Researcher: The target is a TetR family transcriptional regulator from Actinomycetes.

Target sequence: MSSKGWEGQRRRGAALESAILDAGWDQLIEAGYEGFTIDAVAARSASARSVLYRRWPSRLDLLEAVIRRRGEIDMIPIPDTGTLRGDVLAILTEFNERRSRTIGLIAARLGAYFDEAGGSPHQLRALFVPDGPSSMETIVQRAVTRGDLATMPPARIVALPADLLRHELLMTMAAASQQTIREIVDDVFLPLATNFGKGSRRDEPSDEPRAQDSKP

Starting minibinder: SSARRAREKSIFKFFFSLARSIVRALDDDGDGDDDDLDEEAMVLAFFLMNLFYPPNPKDFVSFYREYRR

In silico complex, binder last:
Amino acid sequence: MSSKGWEGQRRRGAALESAILDAGWDQLIEAGYEGFTIDAVAARSASARSVLYRRWPSRLDLLEAVIRRRGEIDMIPIPDTGTLRGDVLAILTEFNERRSRTIGLIAARLGAYFDEAGGSPHQLRALFVPDGPSSMETIVQRAVTRGDLATMPPARIVALPADLLRHELLMTMAAASQQTIREIVDDVFLPLATNFGKGSRRDEPSDEPRAQDSKP
Amino acid sequence: SSARRAREKSIFKFFFSLARSIVRALDDDGDGDDDDLDEEAMVLAFFLMNLFYPPNPKDFVSFYREYRR
């Protein structure tokens, strides 16, 4: 084999791309969108500019590759610890860790939008997008299947741990403490998930499709 | 399915529209290139969606390119 085969030995092709895209993400977080340039990412990854241009011919191509990789890395695997409590604690802890790095950037832009640019808070209502695949729904359905819960709780209860954690992150602009996560799970979610329907208004309109809200 | 993808594209359009409003409102000079502002909005939309409705990364990029057409 010629010495040309040794390029892969120092930085394999896939490992090199990953290192560049990770540097691109760090550049985006630290310097914002305006500081995201092919030159800056090349410098941060100790790579020649031509190496980047060959793979990503434009700034947009590089940006999209960075986002795609980061979306894949930051996907939170659905935990399977064997208990409802264990699964919910695990998913919230991962969510907290993976989302706290960007929360300051989001909060600062929202703050400036409403303070300085006169933005309308009505657009924020749709930040609470209803319905969609969620890790919480999967976790809770497994608990029902396992027999830890008799029936699927209402969708509002199923969504509550993630909703409360998002509220904490946005209001404090920082990661939540582990004590806060334990409180969300132990003091709010588990009591509601195990006791919903007891003395509730579910009985009064008996044709009310309470179970339909959580069953499908 | 096409129904699920259409719903996810609608969610993308909402977050991108919000992000675009934020980015353009914060463009104090008013001299930003439309393509540059839309790219910044794509980044902000990605951050927002990951907090509320985590997107499939391949679909997110596809929806942005489809929006640009």
């Amino acid at each position: 084999m010629s010495s040309k085969g040794w390029e892969g030995q120092r930085r394999r092709g896939a490992a090199l791309e990953s290192a560049i895209l990770d540097a691109g993400w760090d550049q985006l977080i630290e310097a914002g969108y305006e500081g995201f340039t092919i030159d800056a990412v090349a410098a941060r990854s100790a790579s020649a500019r031509s190496v980047l241009y060959r793979r990503w011919p434009s700034r947009l191509d590089l940006l999209e590759a960075v986002i795609r990789r980061r979306g894949e890395i930051d996907m939170i695997p659905i935990p399977d610890t064997g208990t409802l409590r264990g699964d919910v604690l695990a998913i919230l802890t991962e969510f907290n860790e993976r989302r706290s790095r960007t929360i300051g950037l989001i909060a600062a832009r929202l703050g400036a939008y409403f303070d300085e640019a006169g933005g309308s808070p009505h657009q924020l209502r749709a930040l609470f997008v209803p319905d969609g695949p969620s890790s919480m729904e999967t976790i809770v359905q497994r608990a029902v299947t396992r027999g830890d819960l008799a029936t699927m709780p209402p969708a509002r209860i199923v969504a509550l741990p993630a909703d409360l954690l998002r509220h904490e992150l946005l209001m404090t602009m920082a990661a939540a403490s582990q004590q806060t996560i334990r409180e969300i799970v132990d003091d709010v979610f588990l009591p509601l998930a195990t006791n919903f329907g007891k003395g509730s208004r579910r009985d009064e309109p008996s044709d009310e499709p309470r179970a339909q809200d959580s069953k499908p | 399915s096409s129904a699920r993808r259409a719903r996810e594209k609608s969610i993308f359009k909402f977050f991108f529209s919000l992000a675009r409003s934020i980015v353009r409102a914060l463009d104090d000079d008013g001299d930003g290139d439309d393509d540059d502002l839309d790219e910044e909005a794509m980044v902000l939309a990605f951050f927002l969606m990951n907090l509320f409705y985590p997107p499939n990364p391949k679909d997110f990029v596809s929806f942005y390119r489809e929006y640009r057409r």

Modeller: All structures and effects here are computational predictions, and none has been confirmed by experiment.

Researcher: In the binder's second helix, Phe46 rests on target Ile67 and Gly71, while Asn50 touches target Arg99 and hydrogen-bonds to it through its backbone. What happens with Phe46 to Tyr plus Asn50 to Ser?

Modeller: Predicted affinity decreases sharply, and no reliable binding arrangement emerges. A buried hydroxyl at 46 or a shorter side chain at 50 could be responsible. The starting design remains the current lead.

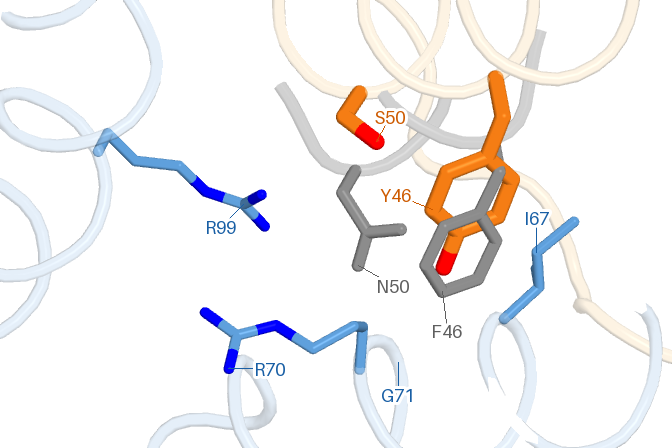
Phe46 to Tyr and Asn50 to Ser near target Ile67, Arg70, Gly71 and Arg99, with old side chains gray, new ones orange and target residues blue. Throughout, dashed lines are the polar contacts of just the one model drawn; only those that persist from model to model count as bonds in the text.

Researcher: Phe60, in the binder's third helix, also leans on target Ile67. What about Phe60 to Trp?

Modeller: That is predicted to be very harmful. The binder cannot be placed with confidence, perhaps because the larger ring lacks room.

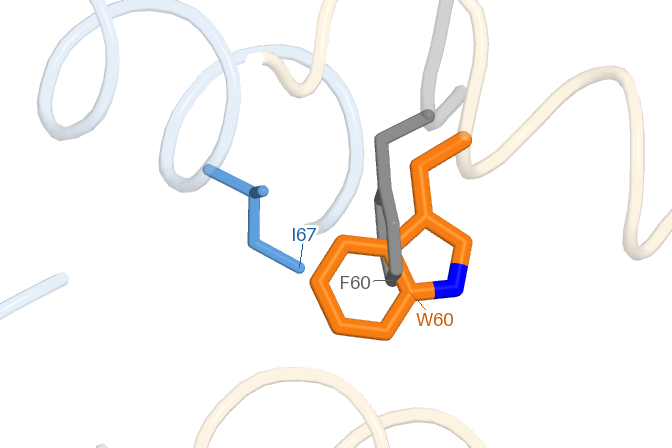
Phe60 to Trp beside target Ile67.

Researcher: And Val43 to Phe? This second-helix valine nestles against target Leu28 and Leu63.

Modeller: Predicted affinity decreases steeply, leaving the complex uncertain. A site suited to valine probably cannot take an aromatic ring.

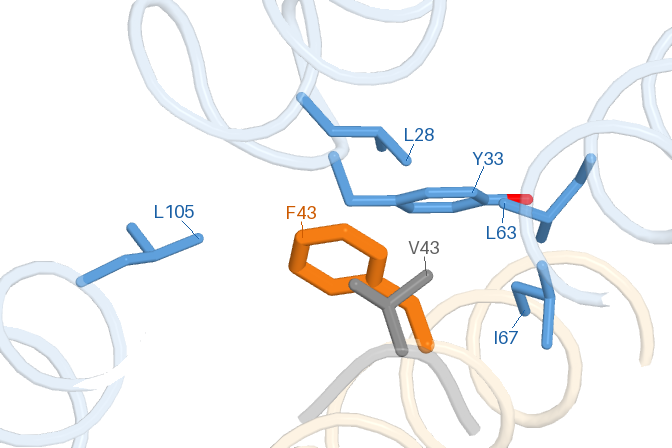
Val43 to Phe among target Leu28, Tyr33, Leu63, Ile67 and Leu105.

Researcher: The binder's loop residue Tyr53 lies against target Gly132. How does Tyr53 to Phe fare?

Modeller: It is predicted to be strongly harmful, with no dependable fit. Only a hydroxyl is removed, so that group seems important, though the starting contacts don't show why.

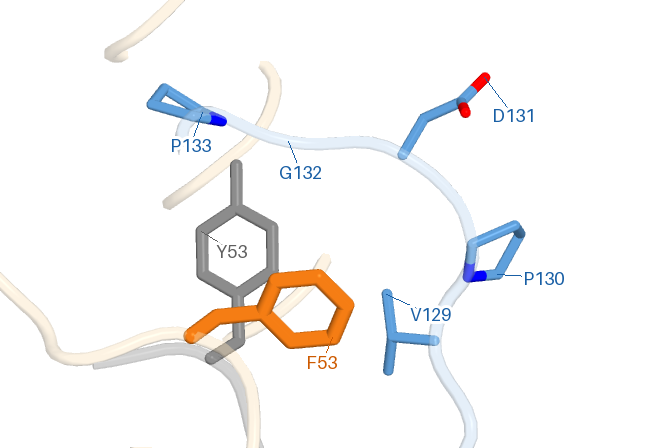
Tyr53 to Phe, overlaid on the earlier pose, near target Val129 through Pro133.

Researcher: What about Phe46 to Pro with Phe52 to Trp? Both are in the second helix, Phe46 on target Ile67 and Gly71, and Phe52 on target Leu127 and Arg166.

Modeller: There is a large decrease in predicted affinity and no trustworthy complex. Proline may disrupt the helix and tryptophan may crowd its site, but their effects cannot be separated.

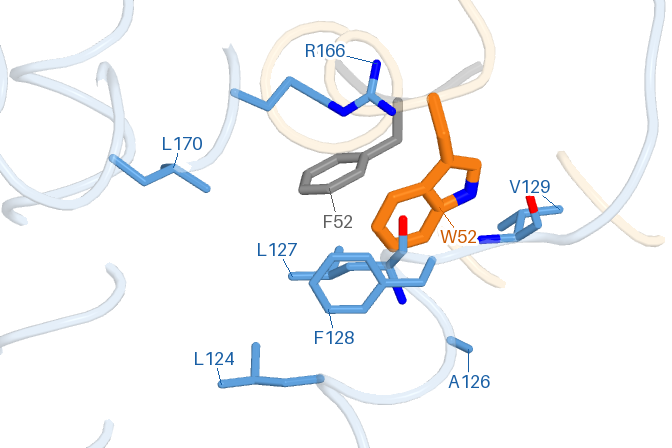
Phe52 to Trp, overlaid on the earlier pose, near target Leu127, Phe128, Arg166 and Leu170.

Researcher: Suppose binder Asn50, the residue against target Arg99, changes alone: Asn50 to Gln.

Modeller: Predicted affinity increases greatly, making this variant the current lead. Gln50 keeps the packing and backbone bond with Arg99. Elsewhere, binder Phe14, Leu18 and Phe46 gain contact with target Leu127, Leu124 and Arg70 respectively, while the third helix loses some contacts. The longer amide may let the binder seat better, although its own contacts don't explain the gain.

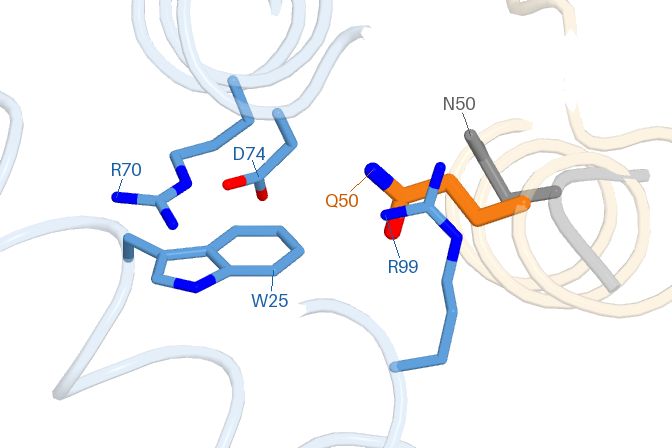
Asn50 to Gln near target Trp25, Arg70, Asp74 and Arg99.

Researcher: Glu40, in the binder's second helix, sits against target Tyr33. What does Glu40 to Lys do?

Modeller: The mutation is predicted to be harmful. Lysine keeps that contact and forms a salt bridge with target Glu34, while binder Asp36 loses its backbone hydrogen bond to Tyr33. A positive charge may be unwelcome so near target Arg109.

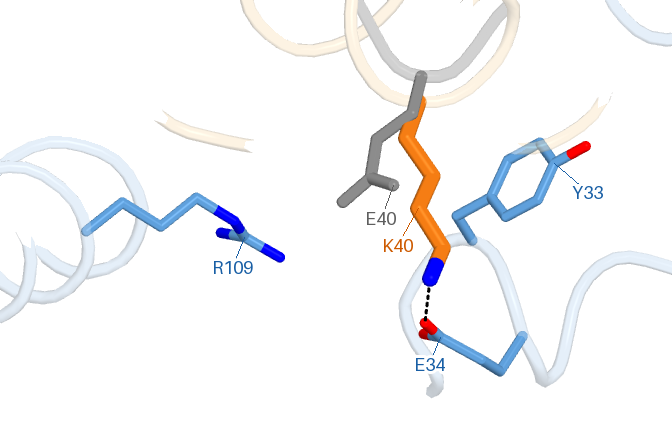
Glu40 to Lys near target Tyr33, Glu34 and Arg109.

Researcher: Its neighbour Glu39 hydrogen-bonds to target Tyr33, touches Leu60 and forms a salt bridge with Arg59. What about Glu39 to Phe?

Modeller: Predicted affinity decreases. The ring reaches target Tyr33, Phe36, Arg59, Leu60 and Leu63, but cannot make either polar bond, and binder Asp36 again loses its bond to Tyr33. Broader packing apparently fails to replace the carboxylate.

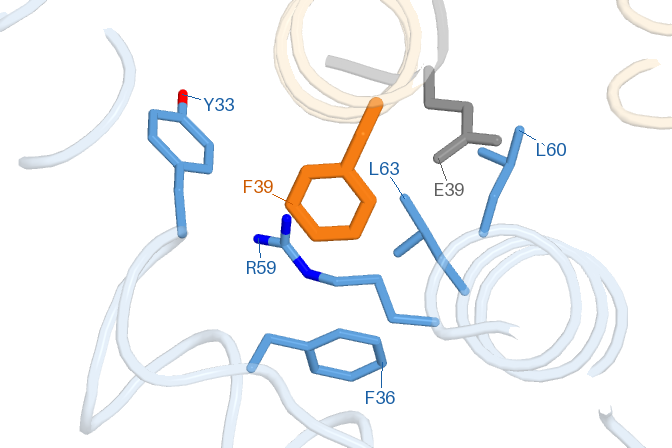
Glu39 to Phe among target Tyr33, Phe36, Arg59, Leu60 and Leu63.

Researcher: Ile11, in the binder's first helix, only grazes target Asp131, and Tyr64, in the third, brushes target Leu60 and Glu64. How about Ile11 to Leu with Tyr64 to Lys?

Modeller: The pair is predicted to be severely harmful, and the binder's placement becomes unreliable. Such light contacts don't explain that. One of the mutations might unsettle the binder's own fold.

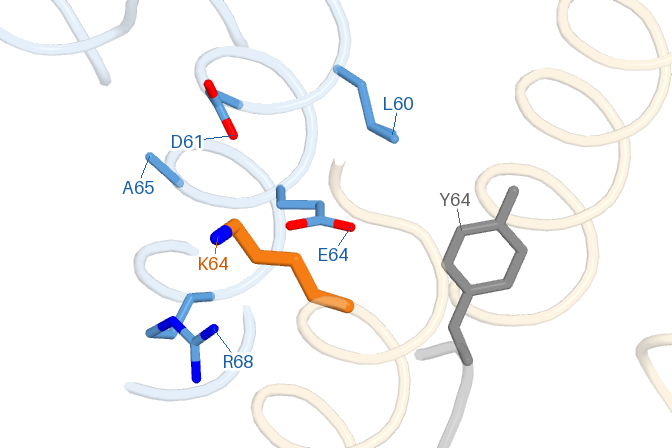
Tyr64 to Lys, overlaid on the earlier pose, near target Leu60, Asp61, Glu64, Ala65 and Arg68.

Researcher: And Met42 to Leu with Val61 to Leu? Met42, in the second helix, meets target Leu63 and Glu64, while Val61, in the third, meets target Glu64, Ile67 and Arg68.

Modeller: Together they are predicted to be helpful, and both enter the current lead. Leu42 shifts onto Ile67, and Leu61 keeps valine's partners. Binder Arg7 gains a hydrogen bond to the target's Asp131 backbone, though binder Asp36 loses its Tyr33 bond and Glu39 its salt bridge. Better hydrophobic packing around Ile67 is a plausible reason, but neither leucine can be credited alone.

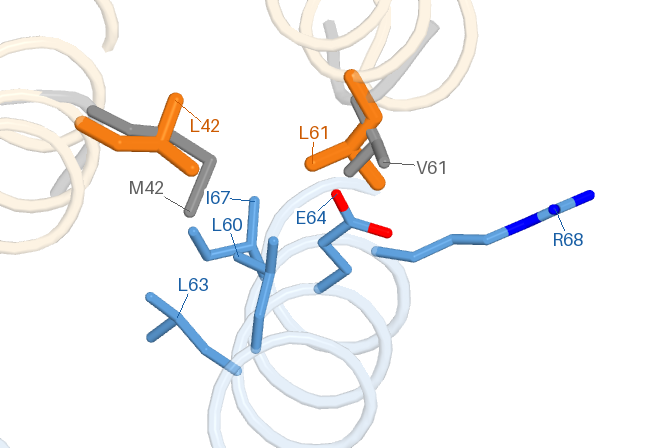
Met42 to Leu and Val61 to Leu near target Leu60, Leu63, Glu64, Ile67 and Arg68.

Researcher: Phe47, in the binder's second helix, occupies a pocket of target Trp25, Thr102, Leu105 and Ile106. What follows from Phe47 to Leu?

Modeller: Predicted affinity increases, so the current lead takes this mutation too. Leucine touches the same residues and may fit among them with less strain. Binder Tyr53 gains a hydrogen bond to the target's Val129 backbone, while Arg7 loses its bond to Asp131.

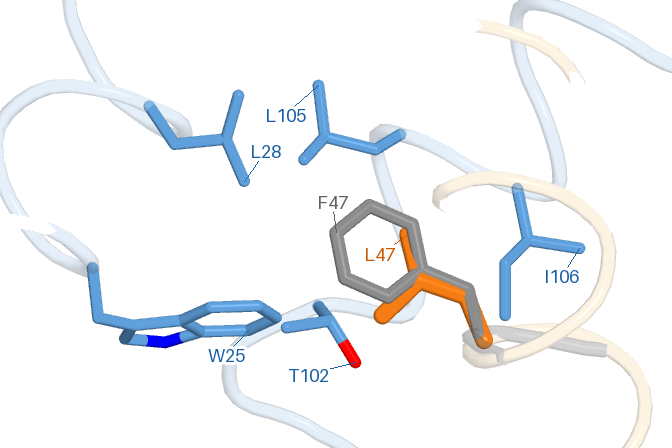
Phe47 to Leu among target Trp25, Leu28, Thr102, Leu105 and Ile106.

Researcher: Binder Ala25, in the first helix, rests on target Tyr113, and the loop's Pro54 skims target Arg99. What about Ala25 to Ser plus Pro54 to Val?

Modeller: This variant is predicted to be harmful. Ser25 stays on Tyr113, Val54 finds no lasting partner, and Tyr53 loses its Val129 bond. Serine may suit the aromatic surface less well, or the loop may need proline's rigidity.

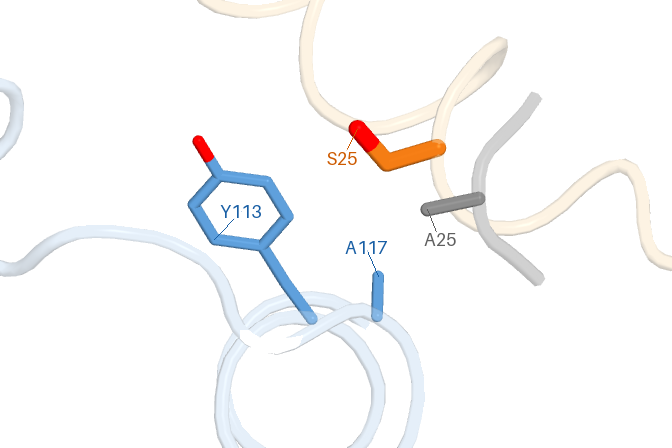
Ala25 to Ser near target Tyr113 and Ala117.

Researcher: Leu51, in the binder's second helix, is surrounded by target Phe95, Arg99, Ile103, Ile106, Arg166 and Leu170, with its backbone hydrogen-bonded to Arg166. What about Leu51 to Phe?

Modeller: Predicted affinity is essentially unchanged, so leucine stays. The ring keeps those contacts and adds target Leu169, while Tyr53's bond to Val129 disappears. This pocket seems to accept extra bulk without rewarding it.

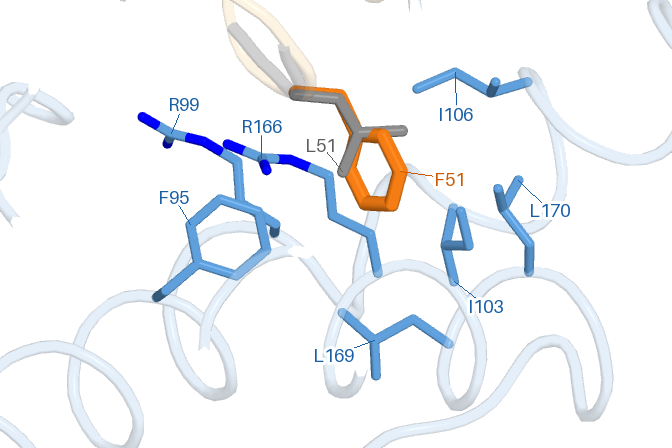
Leu51 to Phe among target Phe95, Arg99, Ile103, Ile106, Arg166, Leu169 and Leu170.

Researcher: Binder Tyr64 now leans on target Leu60. How does Tyr64 to Phe compare?

Modeller: It is predicted to be harmless but no better, and is not kept. Phenylalanine only brushes target Leu60 and Glu64, and binder Arg68 loses contact with Leu60. The hydroxyl appears dispensable here.

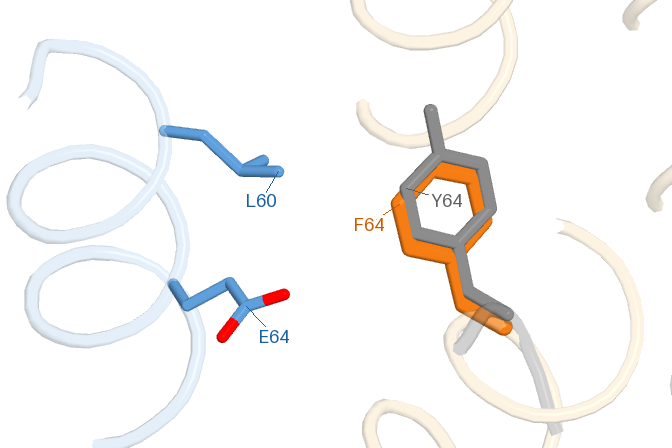
Tyr64 to Phe beside target Leu60 and Glu64.

Researcher: In the binder's first helix, Ile11 has no persistent partner and Leu26 touches target Ala112. What about Ile11 to Tyr with Leu26 to Glu?

Modeller: Predicted affinity holds about level, and the current lead stands. Tyr11 lies against target Asp131 and hydrogen-bonds to its backbone. Binder Glu26 and Glu40 both form salt bridges with target Arg109, while Tyr53 loses its Val129 bond. The new polar bonds may only repay the cost of displacing water and giving up leucine's packing.

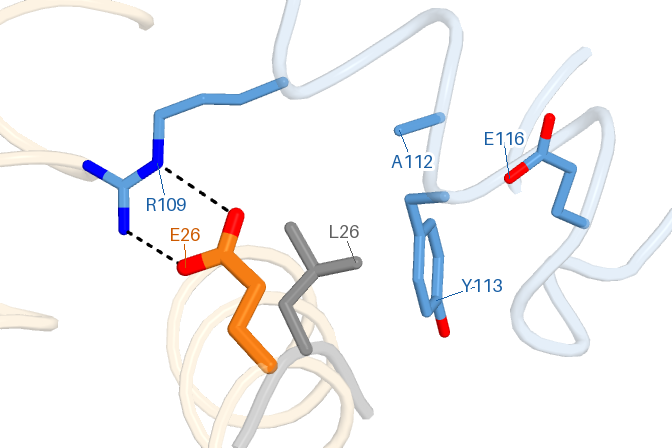
Leu26 to Glu near target Arg109, Ala112, Tyr113 and Glu116.

Researcher: Which design comes out best overall?

Modeller: The one carrying Met42 to Leu, Phe47 to Leu, Asn50 to Gln and Val61 to Leu. Its predicted affinity is far above the start's, and its interface is modelled with confidence.

Final sequence: SSARRAREKSIFKFFFSLARSIVRALDDDGDGDDDDLDEEALVLAFLLMQLFYPPNPKDFLSFYREYRR

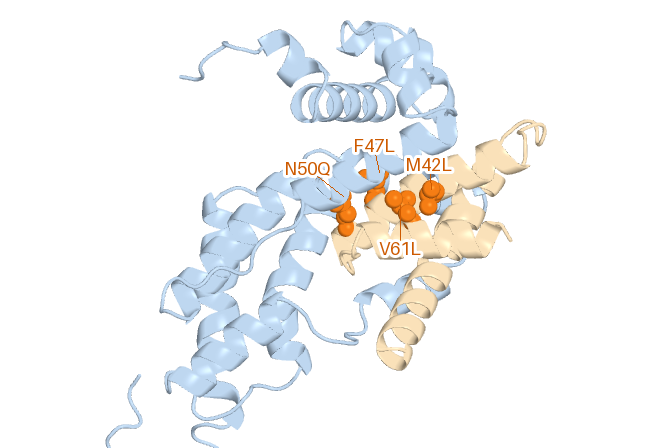
The final complex, with the target pale blue, the binder pale orange and the side chains that differ from the start as orange spheres.

Researcher: So what does this target want from a binder?

Modeller: The predictions favor a closely fitted hydrophobic second helix: Val43 on target Leu28 and Leu63, Leu47 beside target Trp25, leucine or phenylalanine at 51, and Phe52 on target Leu127. Binder Leu42, Phe46, Phe60 and Leu61 gather around target Ile67, while Phe14, Phe15, Ile22 and Ala25 cover target Leu127 and Tyr113. The preferred polar residues are Gln50 against target Arg99, glutamates at 39 and 40 by target Tyr33, and Tyr53 with its hydroxyl.

They argue against larger rings at 43 and 60, phenylalanine at 39 or 53, and lysine at 40. Replacing Phe46, Phe52 or Pro54, or putting lysine at 64, also looks risky, though that evidence comes only from paired mutations. Extra contacts alone do not reliably raise predicted affinity.